Designing a minibinder against a DUF4833 domain-containing protein

Target, the DUF4833 domain-containing protein from Lentilactobacillus hilgardii: MRVWKKGLLVVLSTILFMTLSFNTKAAPTSTVPKAMRGNWYFYDYNSMNHYLFTKHRIRFDINDKGFRPRIRTIYRKMKLPGHSARTFRGYSFDIDYIYFPYKLKVAGRYRHVLISTMEQGPMAIYTHFMPAKTYTINARMY

Starting minibinder, 64 residues: MEKRYSFRDLVALVARAENEEQYFAMLDALEDAEDEAERNEGGGGVVSAELYRRFEARVDEILA

Folding the sequences together gives this model.
């Protein structure tokens, strides 16, 4: 019963918070930044991940239905290999992952990429083309 | 023979873009096609031949 009461309390608190947010007329942005738009590919050592971001829709799997995003701008201090640490502007569609538009040398040419946080290990590099191998970058986030 | 199209077939046409302006215009058109498919087709991942051809025509118009 204590677990049930704790679950009920959490639900009530969440509902109250949502009600207060609703009454403030604050609306989340659903417009995808232009730098984030397009087809994005990441080979994750086993399979090709294919994202598609358009003006008002996000697909994290090209085979799934796109959905209207809730987008937050997030700033993080990061050090890329061979560069001084600086502040990067990133975007999140959820709490756990941040995507940083950037221009980076991949497969011999400078490319528009997304650098993405991952649960562990180096950050993923998403490209507008299907890569022949896995591309990651050892970025230090402060 | 009956031709089946998918949303992935629409996405493949966007690769024809030759510059950023065309690319973003095609992405906007792609989103409009997705919205139409949801209204008319029920969102099962199947795209009608008519919707595909109209999108293909829109891509050609953007390339012109």
């Amino acid at each position: 019963m204590r677990v049930w009461k704790k679950g009920l309390l959490v639900v009530l608190s969440t509902i109250l918070f949502m009600t207060l947010s609703f009454n403030t007329k604050a609306a989340p942005t659903s417009t995808v930044p232009k730098a984030m738009r397009g087809n994005w590919y990441f080979y994750d050592y086993n399979s090709m991940n294919h994202y598609l971001f358009t003006k008002h829709r996000i697909r994290f799997d090209i085979n799934d239905k796109g959905f209207r995003p809730r987008i937050r701008t997030i700033y993080r201090k990061m050090k890329l290999p061979g560069h001084s640490a600086r502040t990067f502007r990133g975007y999140s569609f959820d709490i756990d992952y941040i995507y940083f538009p950037y221009k980076l040398k991949v497969a011999g040419r400078y490319r528009h990429v997304l650098i993405s946080t991952m649960e562990q290990g180096p950050m993923a590099i998403y490209t507008h083309f299907m890569p022949a191998k896995t591309y990651t970058i050892n970025a230090r986030m402060y | 023979m009956e031709k089946r199209y998918s949303f992935r077939d629409l996405v493949a046409l966007v690769a024809r873009a030759e510059n950023e302006e065309q690319y973003f215009a095609m992405l906007d058109a792609l989103e409009d096609a997705e919205d139409e498919a949801e209204r008319n087709e029920g969102g099962g991942g199947v795209v009608s031949a008519e919707l595909y051809r109209r999108f293909e025509a829109r891509v050609d118009e953007i390339l012109a």

The site is a set of strands and loops rich in basic side chains. The binder's second helix lies along it, placing Y23, F24 and L27 by target K34, R37, G38 and N39, and E31 at the turn from target T54 to R57. Binder E34, D35 and E38 face target R57, R59 and K65, while F7 and R8 reach from the first helix toward target I62 and N63.

All structures and binding outcomes here are computed, and none is measured. Each candidate is compared with the parent, the best design so far, and its substitutions carry forward only if it improves on that parent. Residues belong to the binder unless marked as the target's.

1. L30S and E38W replace a leucine that grazes target L52 and a glutamate that forms salt bridges with target R57 and K65. Under this pair, predicted affinity goes down sharply. S30 only brushes target T54, W38 rests against target D64 and K65, and R8 loses its hydrogen bond to target N63. Lost charge pairing may contribute, as may serine's low helix propensity.

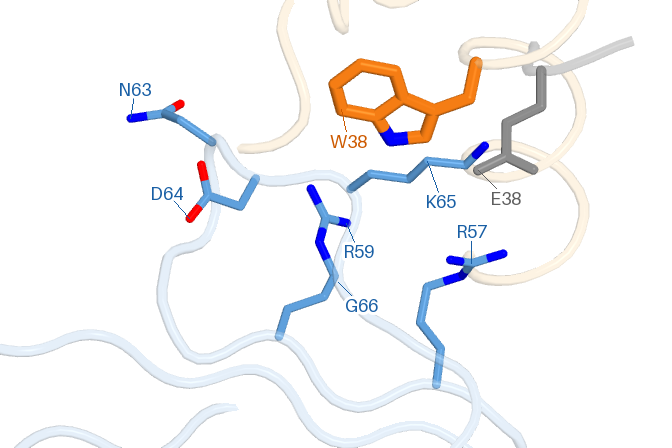
E38W near target R57, D64 and K65, with the old side chain gray, the new one orange and target residues blue. Only one of the repeated predictions is pictured each time, with dashes for its possible hydrogen bonds; some don't hold up in repeat predictions, and the text doesn't count them.

2. F7Y adds a hydroxyl to a ring that lies against target L52, R59 and I62. With the parent as the baseline, it greatly lowers predicted affinity. Y7 meets target R59 and K65, and E31 loses its hold on target R57. In this parent, the hydroxyl may suit the partly nonpolar patch poorly and shift the binder.

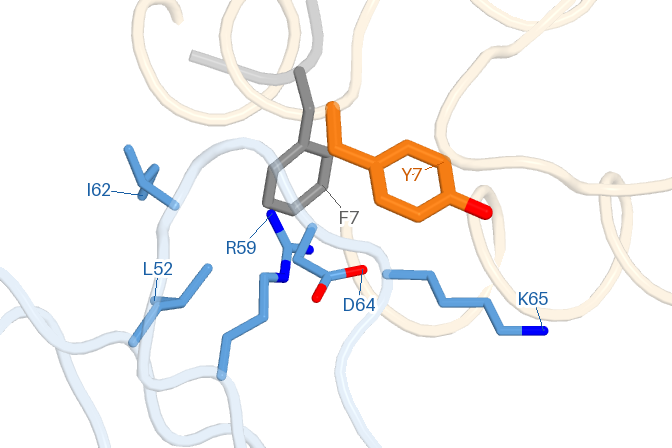
F7Y beside target L52, R59, I62 and K65.

3. Y23L and L30M change a tyrosine that covers target G38 and hydrogen-bonds to the backbone of target N39, and a leucine at the edge of target L52. After both, the binder is expected to show a large loss in affinity. No reliable bound arrangement emerges. Leucine lacks tyrosine's flat face and hydroxyl, a plausible cost, though L30M may share the blame.

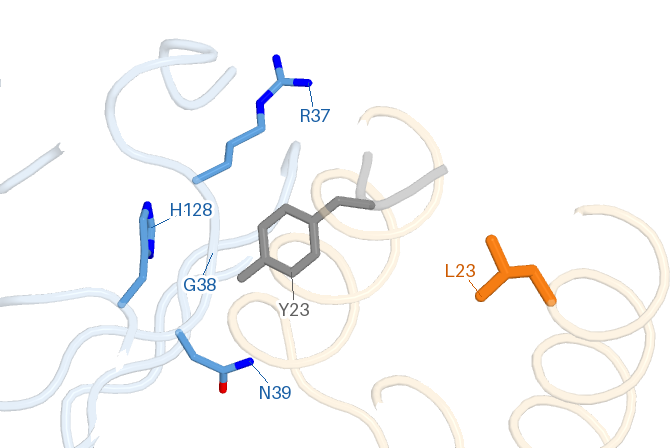
Y23L laid onto the parent's pose, near target G38, N39 and H128.

4. F24W enlarges a ring that rests on target K34 and R37. Under F24W, computed affinity falls steeply. The binder cannot be placed with confidence, so contacts offer no explanation. The indole may be too bulky for this spot.

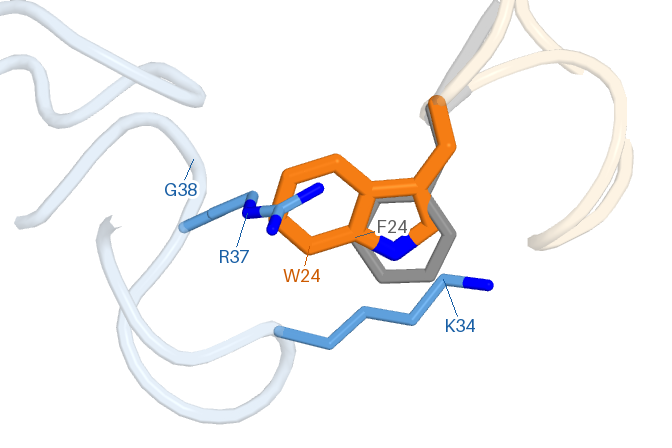
F24W laid onto the parent's pose, with target K34, R37 and G38.

5. F7S puts a small polar residue in place of the ring touching target L52, R59 and I62. Relative to the parent, it lowers modelled affinity by a wide margin. The binding pose becomes uncertain. Position 7 probably needs bulk, whether to cover the target or to support the binder's own fold.

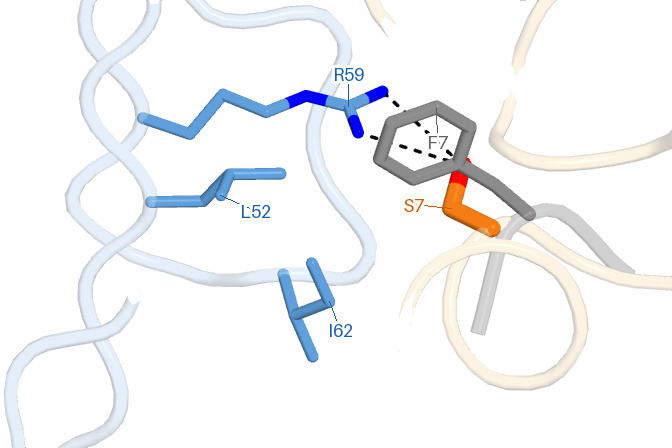
F7S with target L52, R59 and I62.

6. E34M replaces a glutamate that forms salt bridges with target R57 and R59 and hydrogen-bonds to the backbone of target G66. After E34M, the binder shows a predicted gain in affinity, and this candidate becomes the parent. M34 lies against target L52 and R59, and D35 picks up a salt bridge to that arginine, although F7 loosens its contacts and R8 loses its bond to target N63. A flexible nonpolar chain likely suits the leucine and the arginine's hydrocarbon stem, and avoids the cost of stripping water from a charge.

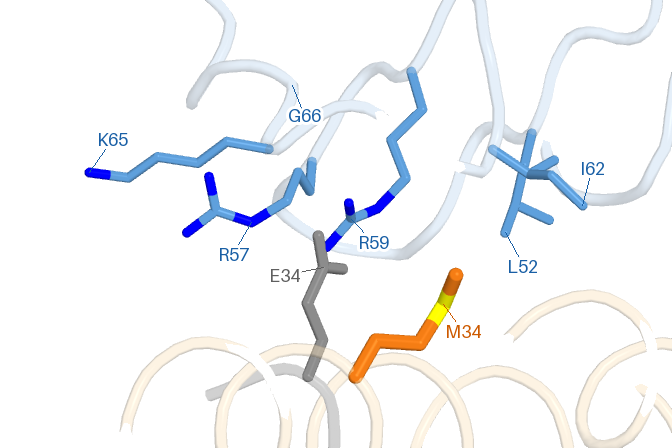
E34M among target L52, R57, R59 and G66.

7. F24E and E31D alter the ring on target K34 and R37 and a glutamate that hydrogen-bonds to target T54 and the backbone of target K55, H56 and R57. Under these substitutions, predicted affinity drops sharply. E24 forms a salt bridge with target K34. D31 keeps the bond to target T54 and pairs with target R57, but makes none of the backbone bonds. Aspartate seems too short to reach them, and reduced nonpolar contact at position 24 may also count.

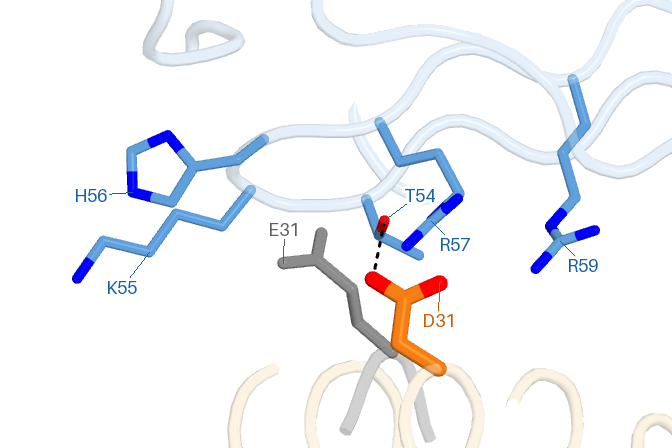
E31D beside target T54, K55, H56 and R57.

8. F24Y and D28A change the ring on target K34 and R37 and an aspartate that skims target R37 and K55. With the parent as the baseline, they lower computed affinity. Y24 touches target K34 and hydrogen-bonds to its backbone but leaves target R37, while A28 makes no lasting contact. New hydrogen bonds from E20 to target H112 and from Y23 to target N39 and H128 apparently fail to offset the lost packing or the removal of an acid near basic residues.

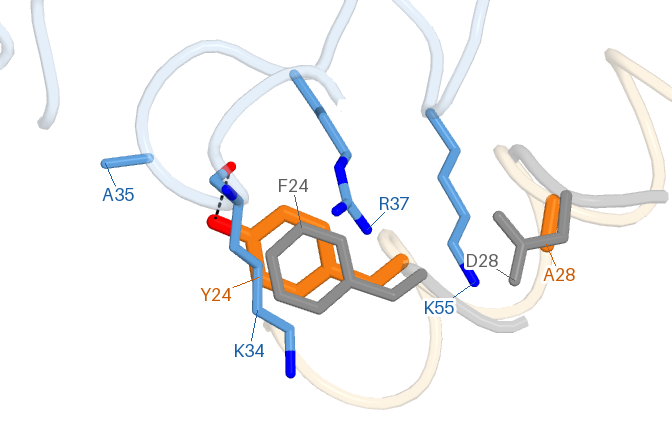
F24Y and D28A with target K34, R37 and K55.

9. E31A removes the carboxylate bonded to target T54 and the backbone of target K55 through R57. After E31A, a large loss in affinity is predicted. A31 still touches target T54, but the hydrogen bonds vanish, as does the salt bridge from D35 to target R59. Because the substitution comes alone, it is good evidence that the glutamate anchors the binder at this turn.

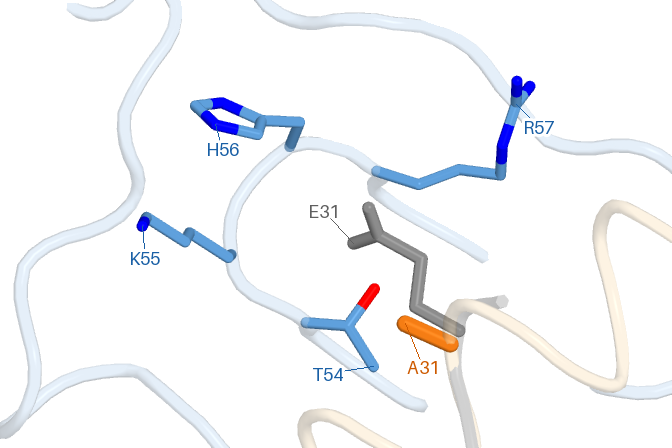
E31A at the turn from target T54 to R57.

10. E31K reverses the charge of the same glutamate, bonded to the turn from target T54 to R57. Under E31K, expected affinity goes far down. No dependable pose is found. Lysine's side chain cannot accept hydrogen bonds from backbone NH groups, and target K55 and R57 probably repel it.

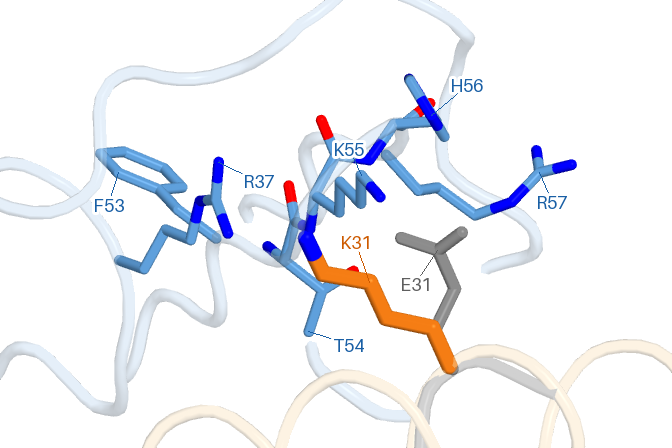
E31K laid onto the parent's pose, near target T54, K55, H56 and R57.

11. M34W and G44N replace the methionine on target L52 and R59 and a loop glycine that just reaches target N63. Compared with the parent, they greatly lower predicted affinity. W34 spreads over target L52, T54, R57 and R59, while N44 has no stable partner. L30 loses target L52, and D35 loses its salt bridge to target R59. Tryptophan may crowd out its neighbours, or the loop may need glycine's flexibility.

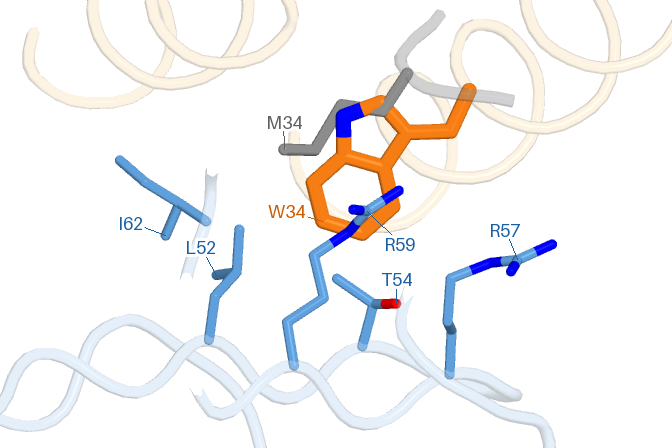
M34W among target L52, T54, R57 and R59.

12. R8Y and E31K change an arginine lying against target I62 and the glutamate bonded to the turn from target T54 to R57. After both, the binder is expected to lose much of the parent's affinity. Its placement is unresolved. E31K is already very costly alone, so little can be inferred about R8Y.

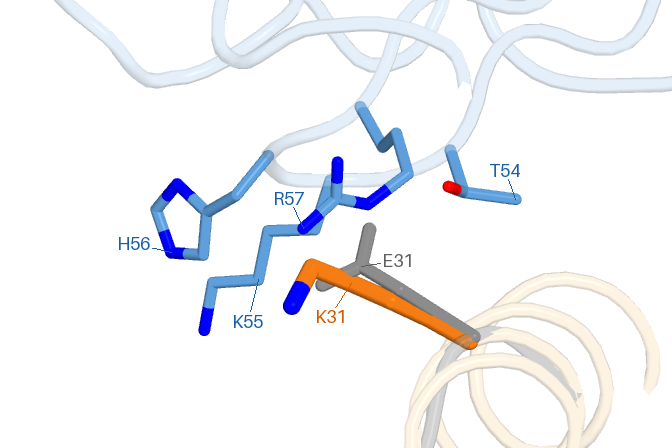
E31K laid onto the parent's pose, beside target T54 through R57.

13. Y23Q and E31H replace the ring over target G38 and the glutamate that holds target T54 through R57. Under this pair, modelled affinity falls steeply. No trustworthy complex emerges. Histidine probably cannot mimic a carboxylate accepting several hydrogen bonds, and glutamine offers less flat surface than tyrosine, but the effects cannot be separated.

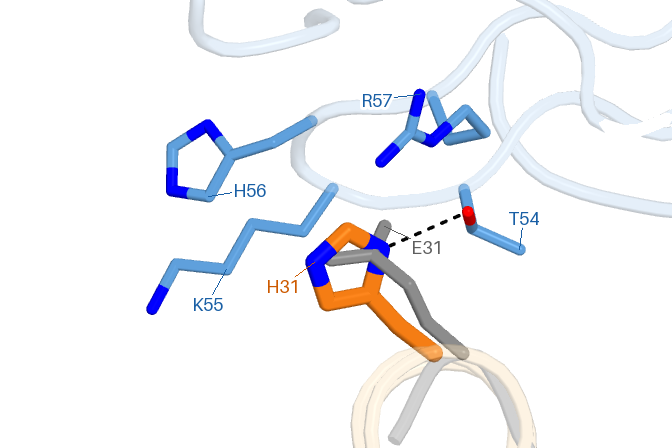
E31H with target T54, K55, H56 and R57.

14. L27V and E38A shorten a leucine on target R37 and G38 and a glutamate resting on target K65. With the parent as the baseline, they sharply lower predicted affinity. V27 touches target G38 and T54 but no longer target R37, and A38 makes no persistent contact. Shorter reach at either position could be responsible, as could valine's poorer fit to a helix.

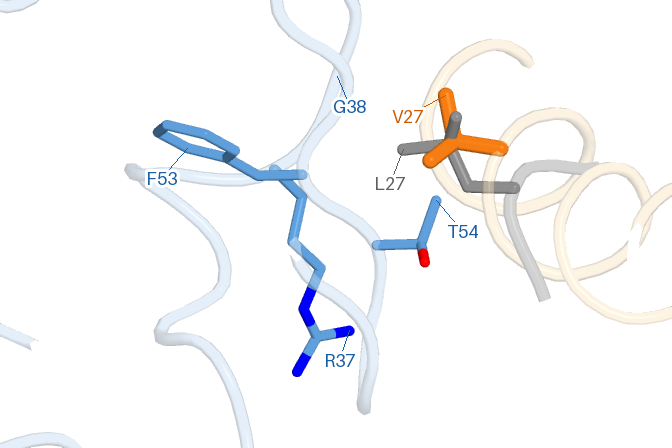
L27V near target R37, G38 and T54.

15. E31S and M34W change the glutamate bonded to target T54 through R57 and the methionine against target L52 and R59. After these substitutions, the binder shows a large computed loss in affinity. The bound geometry is uncertain. Serine is probably too short to span the turn, and tryptophan may add crowding.

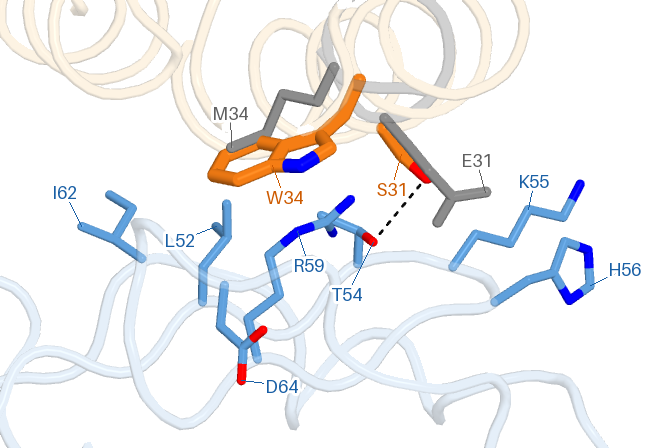
E31S and M34W with target L52, T54, H56 and R59.

16. L27M and E31L replace the leucine on target R37 and G38 and the glutamate hydrogen-bonded at target T54 through R57. Under the two, predicted affinity goes down greatly. The binder finds no convincing placement. A leucine side chain cannot make the glutamate's hydrogen bonds, which could explain the result and leaves the effect of L27M unknown.

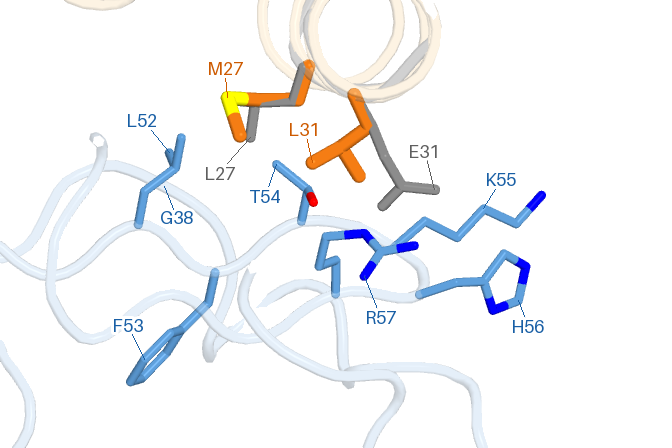
E31L and L27M laid onto the parent's pose, near target G38 and T54 through R57.

17. F7Y and F24L change a ring that now only grazes target R59, I62 and N63 and the ring on target K34 and R37. Relative to the parent, they raise predicted affinity, and both are kept. Y7 rests on target N63, L24 retains target K34 and R37, and Y23 regains its hydrogen bond to the backbone of target N39. Leucine may fit the stems of those basic side chains well. F7Y is costly in candidate 2, but with M34 present the ring has left target L52 and may have room for a hydroxyl. Neither substitution can be credited alone.

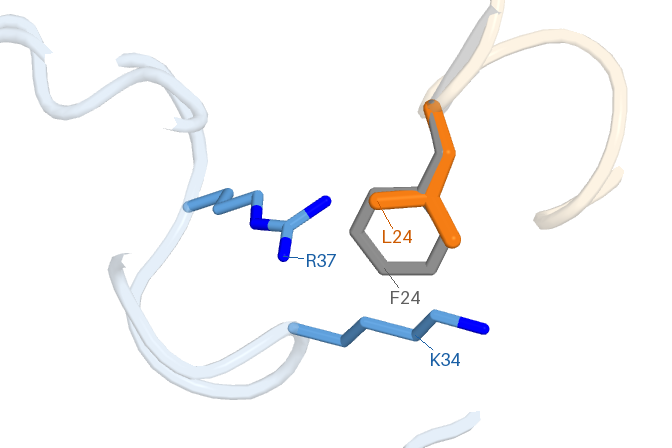
F24L with target K34 and R37, the old binder laid onto the new pose.

The best design is candidate 17, which carries F7Y, F24L and E34M. It has a confidently modelled interface and is predicted to bind far better than the starting design.

Final sequence: MEKRYSYRDLVALVARAENEEQYLAMLDALEDAMDEAERNEGGGGVVSAELYRRFEARVDEILA

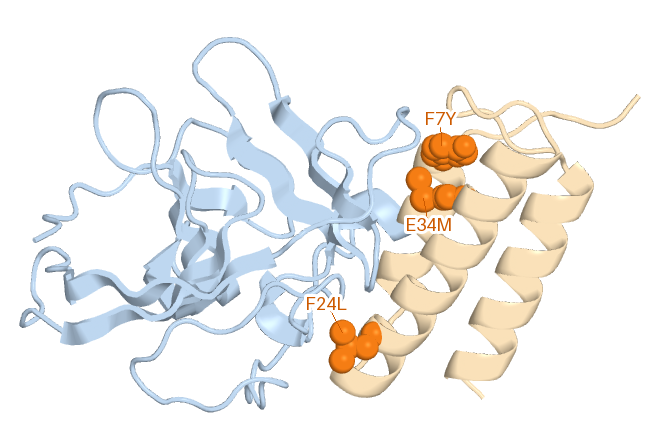
The whole final complex, with the target pale blue, the binder pale orange and the side chains that differ from the start as orange spheres.

Above all, the predictions favor glutamate at position 31, with the length and charge to hydrogen-bond to target T54 and the backbone of target K55, H56 and R57. Every candidate that changes it fares far worse, including alanine and lysine on their own.

Around that anchor, they favor medium-sized nonpolar side chains: methionine at 34 against target L52 and R59, and leucines at 24, 27 and 30 along target K34, R37, G38 and L52. Methionine is preferred to glutamate at 34, so even a basic surface need not be met with acid everywhere. The best design also keeps Y23 over target G38 and N39, D35 paired with target R57, and E38 against target K65, though these residues, like L27 and L30, are never tested alone. Position 7 appears to need an aromatic ring, with tyrosine acceptable only in some surroundings.

The predictions argue against serine at 7 and tryptophan at 24. Less certainly, because the evidence comes from paired substitutions, they disfavor glutamate or tyrosine at 24, tryptophan at 34, a shorter side chain at 27, and removal of the ring at 23 or the acid at 38.